The target is the phosphocarrier protein HPr from Actinomycetes.

Target sequence: MAERRVKVGSSVGLHARPANLFCSAAKQQPAKVTIGTADGERGPVDAASILSVMGLGVRSGEEVVLTSSDDADGETAVATLADLLVRDLDSAPA

Starting nanobody, numbered sequentially along the chain: QVQLVESGGGLVQAGGSLRLSCAASGATGPFNVMTWFRQAPGKEREFVAAVFEDPSSTTYLPSVKGRFTISRDNAKNTVYLQMSSLKPEDTAVYYCGGELSSGGNKYGSDVYWGQGTQVTVSS

Structure prediction before any mutation:
């Protein structure tokens, strides 16, 4: 299965606006992605579910694991979402 | 029109218990996840617990795990939060949230929030 580990770059973590941007991007991916904390304590949950993603309680700098199907679509999906997560979405220009 | 209405909040002494309820009306299908969040004065809204369509599938904020239990009654479209061993730091307005899928497997999630119920834990 395709997998990426990434530290969340958003200064406020994955809630409200950063969570909306992440979940919107997840809905556009060619494969379903799940996200959980790297320690395995929270998740995995559907990356496209805003309430589930906010429910992880991911803080700034916390490491998460993105997982998807073991094919080109899954690899594209986790790479795209990982790249998005490393950015500081609250401080970045629109 | 989808509405979520919380009830069961109140004033309780530390070590006490409360049961919160959140009744959903107007929804055309089951929520794919129902949640409780809380917001204490001067703090940001904080996740507390979630329960998925499979009622055995639950997640909790670590600081409440073992003390709080989320459950749902799909027939009544209602989610509950049983709170025990309450502490002053649990004082907050508790919000119920629900997410409906907009169809298919991905696009358009509709999120609904209640107006909140106050929980106050005195020391």
């Amino acid at each position: 299965m395709a997998e990426r580990r990434v530290k969340v770059g958003s200064s406020v973590g994955l809630h409200a606006r950063p969570a909306n941007l992440f979940c919107s991007a997840a809905k556009q991916q060619p494969a379903k992605v799940t996200i959980g904390t790297a320690d395995g304590e929270r998740g995995p949950v559907d990356a496209a579910s805003i309430l589930s993603v906010m429910g992880l309680g991911v803080r700034s700098g916390e490491e998460v694991v993105l997982t998807s199907s073991d094919d080109a679509d899954g690899e594209t999906a986790v790479a795209t979402l990982a790249d998005l997560l490393v950015r500081d979405l609250d401080s970045a220009p629109a | 029109q989808v509405q979520l209405v919380e009830s069961g909040g109140g004033l309780v002494q530390a070590g006490g218990s409360l049961r919160l309820s959140c009744a959903a009306s107007g929804a055309t299908g089951p929520f794919n996840v129902m949640t409780w969040f809380r917001q204490a004065p001067g703090k940001e809204r904080e996740f507390v617990a979630a329960v998925f369509e499979d009622p055995s599938s639950t997640t909790y904020l670590p600081s409440v795990k073992g003390r709080f239990t989320i459950s749902r009654d799909n027939a009544k479209n209602t989610v509950y939060l049983q709170m025990s061993s309450l502490k002053p730091e649990d004082t907050a307005v508790y919000y119920c949230g629900g997410e409906l899928s907009s169809g298919g497997n991905k696009y358009g999630s509709d999120v609904y929030w209640g107006q909140g119920t106050q929980v106050t834990v005195s020391s």

All structures and effects on binding here are a prediction model's best guesses, and none is measured.

The first design swaps Val33 to Glu in CDR1, and Gly108 to Val and Ser109 to Arg in CDR3. Val33 rests against target Leu51, Gly108 grazes target Lys27, and Ser109 hydrogen-bonds to that lysine. The result is inferior by the score, so the starting nanobody remains the working design. No reliable pose emerges. A carboxylate beside leucine and an arginine beside lysine are both plausible liabilities.

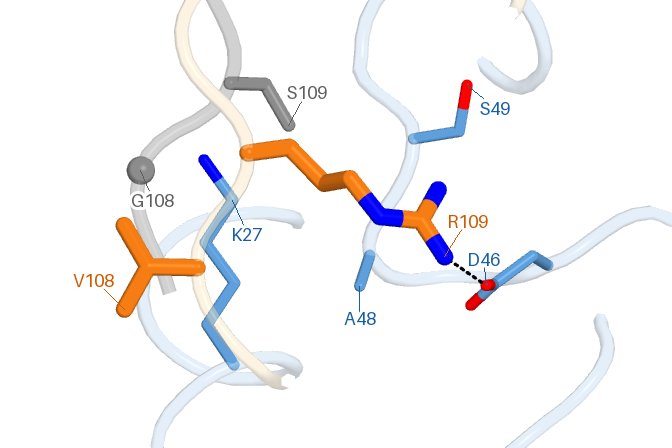
Ser109 to Arg and Gly108 to Val near target Lys27, Asp46, Ala48 and Ser49, with old side chains gray, new ones orange and target residues blue. Here and below, any dashes link polar atoms that lie close in one sampled model; the description keeps to bonds found in a majority of the models.

Val111 in CDR3 also lies against target Leu51, and the next design swaps it to Leu. The score is about level, and the swap is not kept. The pose shifts, but Leu111 meets the same leucine, suggesting that either hydrophobic side chain fits.

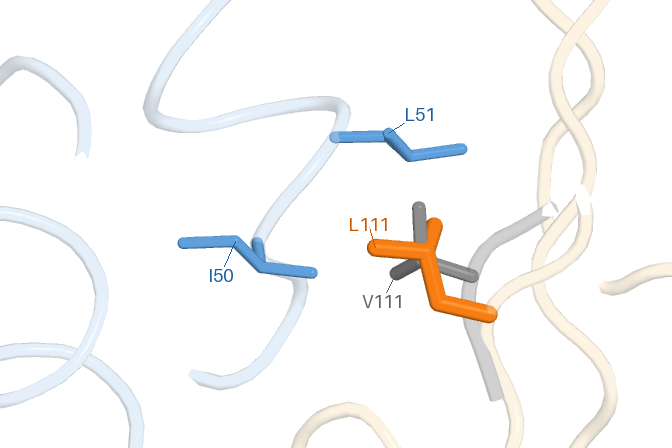
Val111 to Leu beside target Ile50 and Leu51.

Phe52 to Ser in CDR2 comes with Gly97 to Met and Gly98 to Leu in CDR3. Phe52 covers target Val45 and Ser52, while both glycines brush target Leu51. By the score this design is inferior, and it is dropped. Its placement is uncertain; losing the ring or crowding the glycine sites could be responsible.

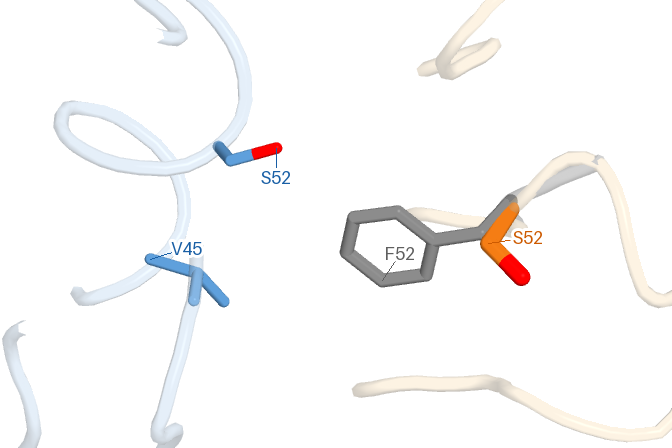
Phe52 to Ser, laid onto the earlier pose, with target Val45 and Ser52.

Another design pairs Gly97 to Asn, at the edge of target Leu51, with Ser109 to Arg, replacing the hydrogen-bond partner of target Lys27. It is inferior by the score and is set aside. The model finds no convincing pose. Both designs with Arg109 behave this way, which hints at charge repulsion, though neither tests it alone.

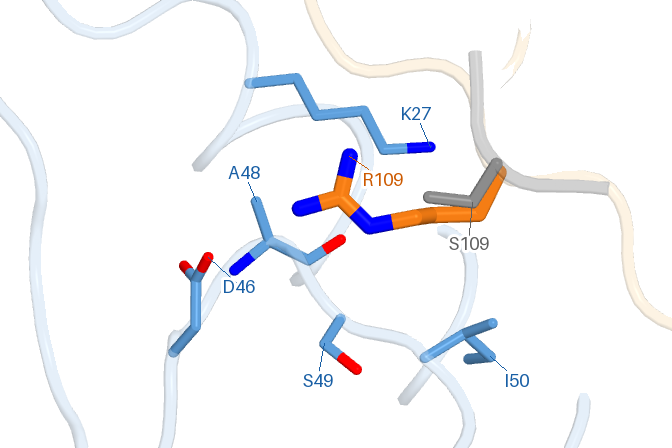
Ser109 to Arg, laid onto the earlier pose, with target Lys27, Asp46 and Ala48 to Ile50.

Next come Asn32 to Tyr in CDR1, Thr59 to Ile in CDR2 and Tyr107 to Asn in CDR3. Asn32 and Thr59 have no consistent target contact, and Tyr107 only skims target Gln28. This combination is superior by the score and becomes the working design. In a shifted pose, Tyr32 lies against target Asp46 and Ser49 and hydrogen-bonds to the Asp46 backbone. Ile59 grazes target Val45 and Gly55, and Asn107 lightly touches target Ala26, Lys27, Ala31, Lys32 and Ala48. Tyrosine's longer reach may help, but the three swaps share the credit.

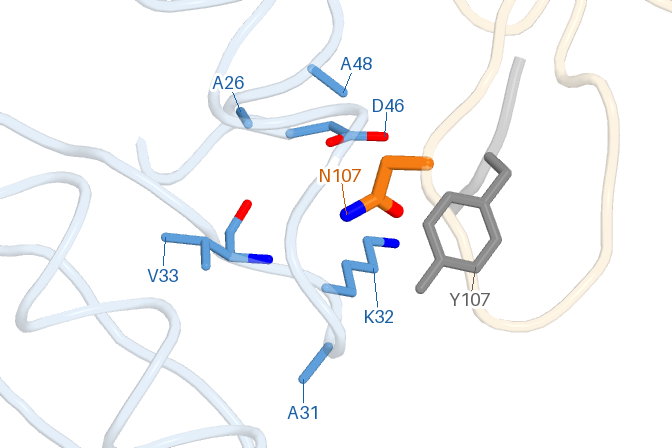
Tyr107 to Asn, with the old binder laid onto the new pose, near target Ala26, Ala31, Lys32, Val33, Asp46 and Ala48.

Phe52 to Gly removes the ring over target Val45 and Ser52, while Ser109 to Asp changes a residue that now just brushes target Lys27 and Ala48. The pair is far inferior by the score and is discarded. No dependable pose is found. Lost aromatic packing is one candidate cause, and an acid near target Asp46 is another.

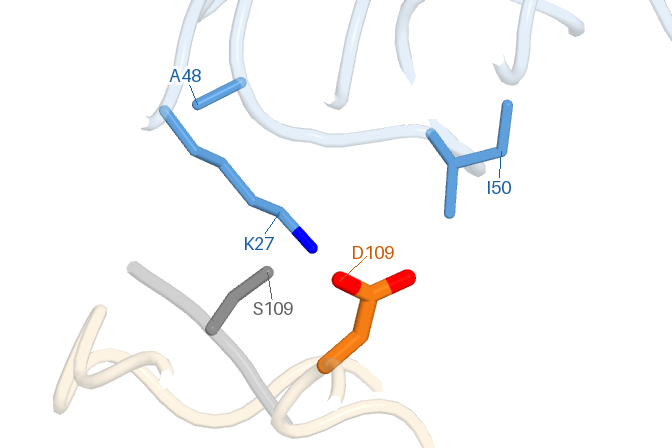
Ser109 to Asp, laid onto the earlier pose, with target Lys27, Ala48 and Ile50.

Ser109, with its light touch on target Lys27 and Ala48, is then swapped to Met alone. The score rates this far superior, making it the working design. Met109 settles against target Asp46, Ala48 and Ser49, and its backbone hydrogen-bonds to target Lys27. Binder Lys106 also gains a hydrogen bond to the backbone of target Pro30. A long, flexible, uncharged side chain probably fills space that serine leaves open.

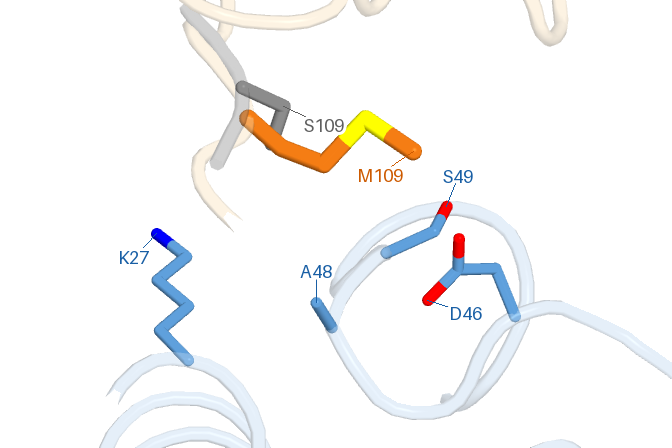
Ser109 to Met among target Lys27, Asp46, Ala48 and Ser49.

The following design swaps Tyr32 to Ser and Asn107 back to Tyr. Tyr32 holds target Asp46 and Ser49, and Asn107 by now leans on target Lys27 and hydrogen-bonds to the backbone of target Gln29. The outcome is far inferior by the score, so neither swap stays. Ser32 makes no lasting contact, and Tyr107 keeps Lys27 but lacks the Gln29 bond. Binder Met109 also loses its Lys27 bond and Asp46 contact, suggesting that these binder positions support one another.

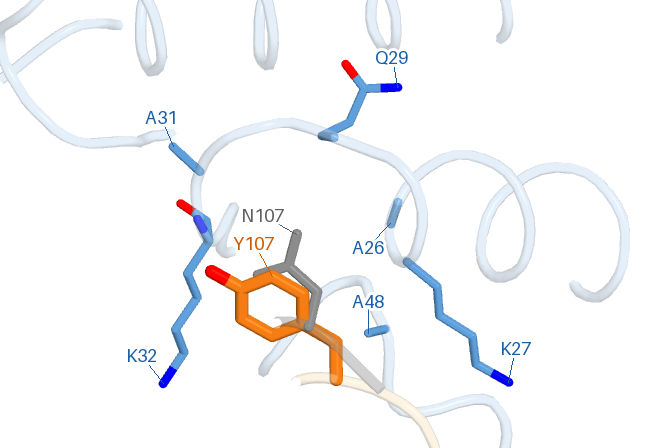
Asn107 to Tyr near target Ala26, Lys27, Gln29, Ala31, Lys32 and Ala48.

Phe52 to Leu, Glu99 to Asp and Met109 to Glu are tried together. Phe52 covers target Val45 and Ser52, and Met109 spans target Asp46, Ala48 and Ser49. Glu99 in CDR3 lies against target Ser49 and Leu51, hydrogen-bonding to Ser49 and to the backbone of Ile50 and Leu51. Far inferior by the score, the design is left behind. It has no trustworthy pose. Aspartate may be too short for those bonds, and Glu109 may repel target Asp46.

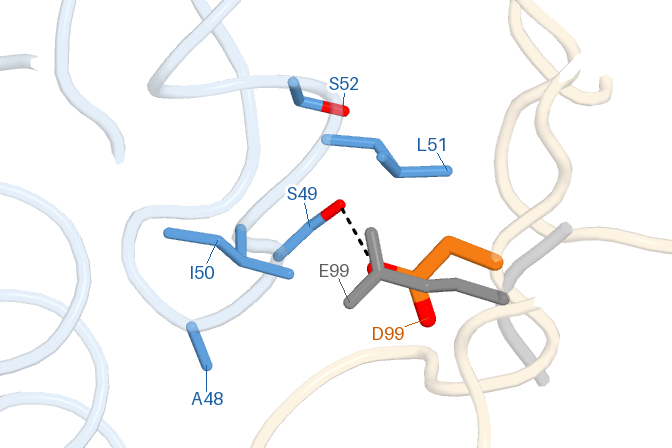
Glu99 to Asp beside target Ala48 through Ser52.

Tyr32 to Phe, Ile59 to Val and Asn107 to Ser each trim a side chain. Tyr32 and Asn107 bond to the target backbone at Asp46 and Gln29 respectively, while Ile59 skims target Val45, Gly55 and Leu56. By the score the trio is far inferior, and the working design stands. The pose is unresolved. Phenylalanine lacks the hydroxyl and serine has less reach, so both bonds may be at risk.

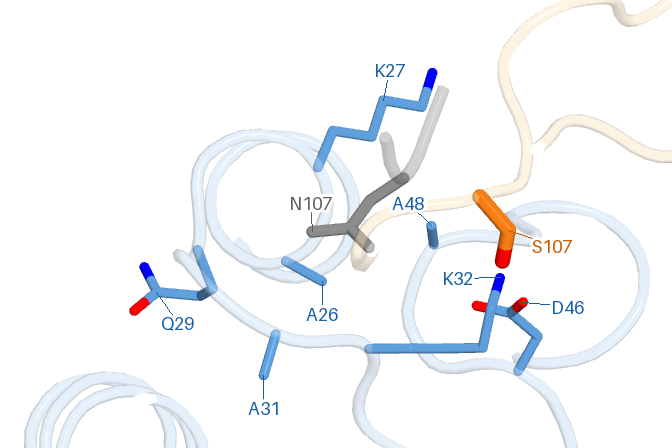
Asn107 to Ser, laid onto the earlier pose, with target Ala26, Lys27, Gln29, Ala31, Lys32, Asp46 and Ala48.

Within CDR3, one design swaps Gly98 to Tyr, Glu99 to Asn and Lys106 to Trp. Gly98 grazes target Leu51, Glu99 bonds to target Ser49 through Leu51, and Lys106 bonds to the backbone of target Pro30. This proves far inferior by the score and is not adopted. The model cannot place it with confidence. Asparagine lacks glutamate's length and charge, although the two bulky rings could also be responsible.

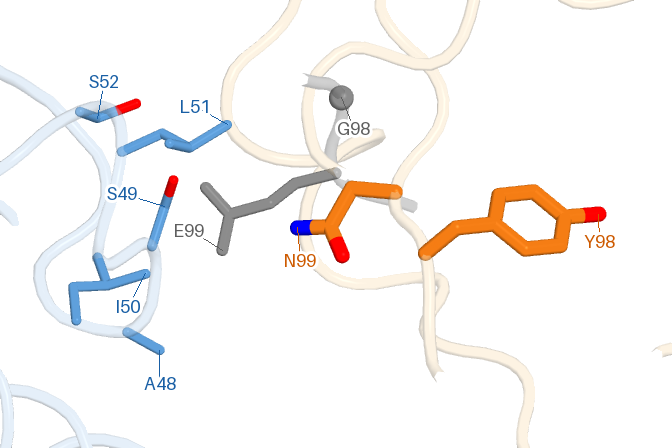
Glu99 to Asn and Gly98 to Tyr beside target Ala48 through Ser52.

Thr35 in CDR1 presses against target Leu51 and is swapped to Asn alone. The score marks it far inferior, and threonine stays. Asn35 still touches Leu51, so the contacts do not explain the drop. An amide may suit the leucine less well than threonine's compact, methyl-bearing branch.

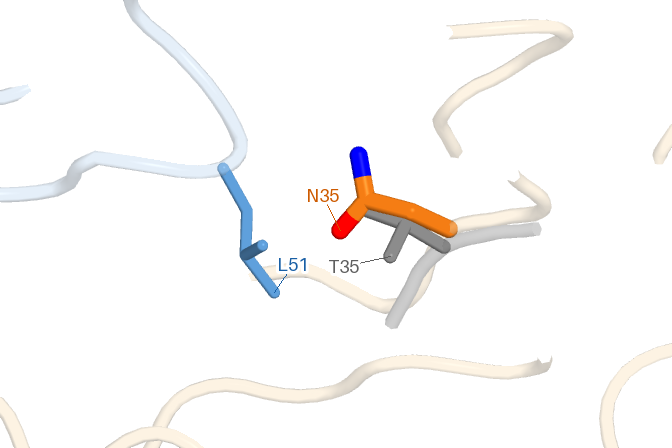
Thr35 to Asn against target Leu51.

Thr35 to Trp puts a large ring at the same contact with target Leu51. This design is far inferior by the score and is also dropped. No credible pose remains, probably because the ring does not fit. Together, the two swaps suggest that both size and polarity matter here.

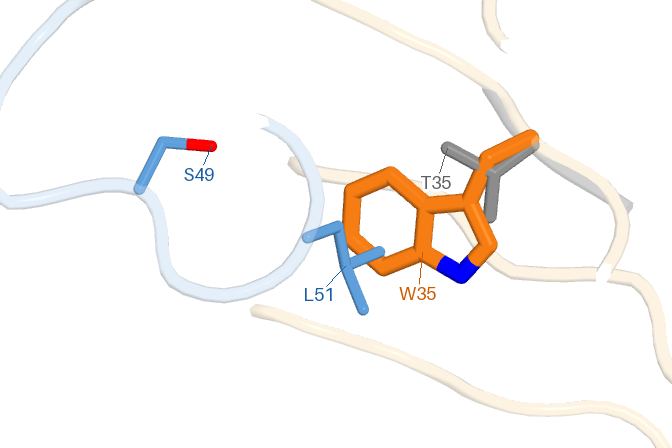
Thr35 to Trp, laid onto the earlier pose, with target Ser49 and Leu51.

Gly98 to Asn is then combined with Val111 to Leu. The glycine brushes target Leu51 and the valine rests on it. The pair is superior by the score and takes over as the working design. Asn98 still only brushes Leu51 and Leu111 still rests on it, leaving the gain unexplained by contacts. Leu111 alone made little difference in the starting nanobody, but that different background cannot establish that Asn98 is responsible.

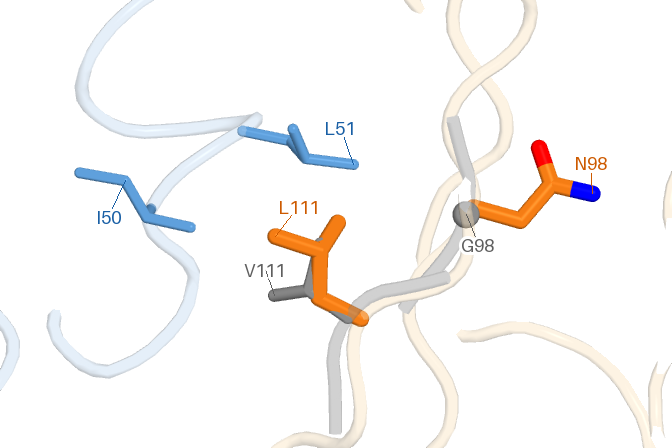
Val111 to Leu and Gly98 to Asn beside target Ile50 and Leu51.

Gly103 to Pro and Lys106 to Leu both alter CDR3. Gly103 has no regular target contact, and Lys106 now only grazes target Pro30. The score hardly moves, so the working design is unchanged. Pro103 makes no steady contact either, while Leu106 lies along target Pro30, Ala31 and Lys32 and forms a backbone hydrogen bond with Lys32. Extra contact at this edge does not appear to guarantee a gain.

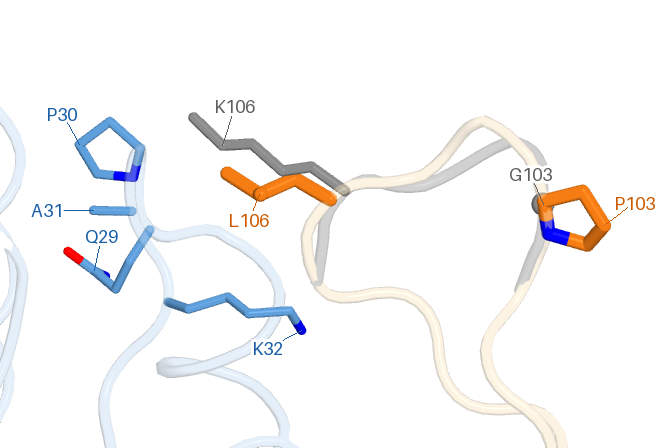
Lys106 to Leu and Gly103 to Pro, with target Gln29 through Lys32.

Asn98 to Gly and Met109 to Ser restore two starting residues. Asn98 skims target Leu51, while Met109 sits against target Asp46, Ala48 and Ser49. The design is far inferior by the score, and both swaps are rejected. Gly98 still skims Leu51, but Ser109 only brushes target Lys27 and Ile50, and binder Asn107 loses its hold on target Lys27 and Gln29. Given its earlier effect alone, methionine's removal is the likelier cause.

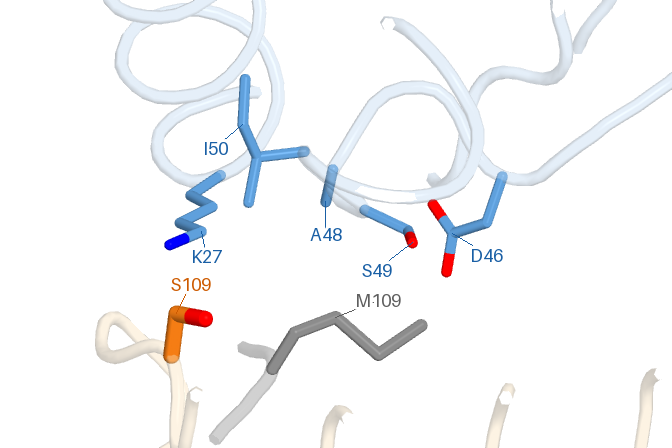
Met109 to Ser near target Lys27, Asp46, Ala48, Ser49 and Ile50.

The best design overall carries Tyr32, Ile59, Asn98, Asn107, Met109 and Leu111. It is far superior to the start by the score, with a confidently predicted interface.

Final sequence: QVQLVESGGGLVQAGGSLRLSCAASGATGPFYVMTWFRQAPGKEREFVAAVFEDPSSTIYLPSVKGRFTISRDNAKNTVYLQMSSLKPEDTAVYYCGNELSSGGNKNGMDLYWGQGTQVTVSS

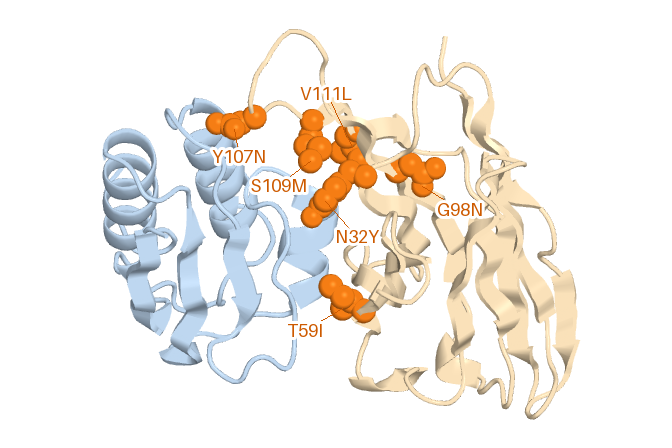
The whole final complex, with the target pale blue, the binder pale orange and the side chains that differ from the start as orange spheres.

The predictions favor a largely hydrophobic cradle around target Leu51, formed by binder Val33, Thr35, Phe37, Leu111 and Trp113, with compact threonine at position 35. Binder Phe37 also reaches target Met54, Phe47 meets target Gly55, and Phe52 covers target Val45 and Ser52. Glu99 supplies a long acidic side chain that bonds to target Ser49 and the backbone of Ile50 and Leu51.

Beside that core, they favor a long, uncharged methionine at binder position 109 against target Asp46, Ala48 and Ser49, the clearest single gain. Binder Tyr32 offers a ring and a hydrogen bond at target Asp46, and Asn107 offers a small amide for the backbone of target Ala26 and Gln29.

The predictions argue against Asn or Trp at binder position 35 and Ser at 109. Charge at 33 or 109, smaller residues at 32, 52 or 99, and bulky ones at 97 or 98 also look unfavorable, though these appear only alongside other swaps.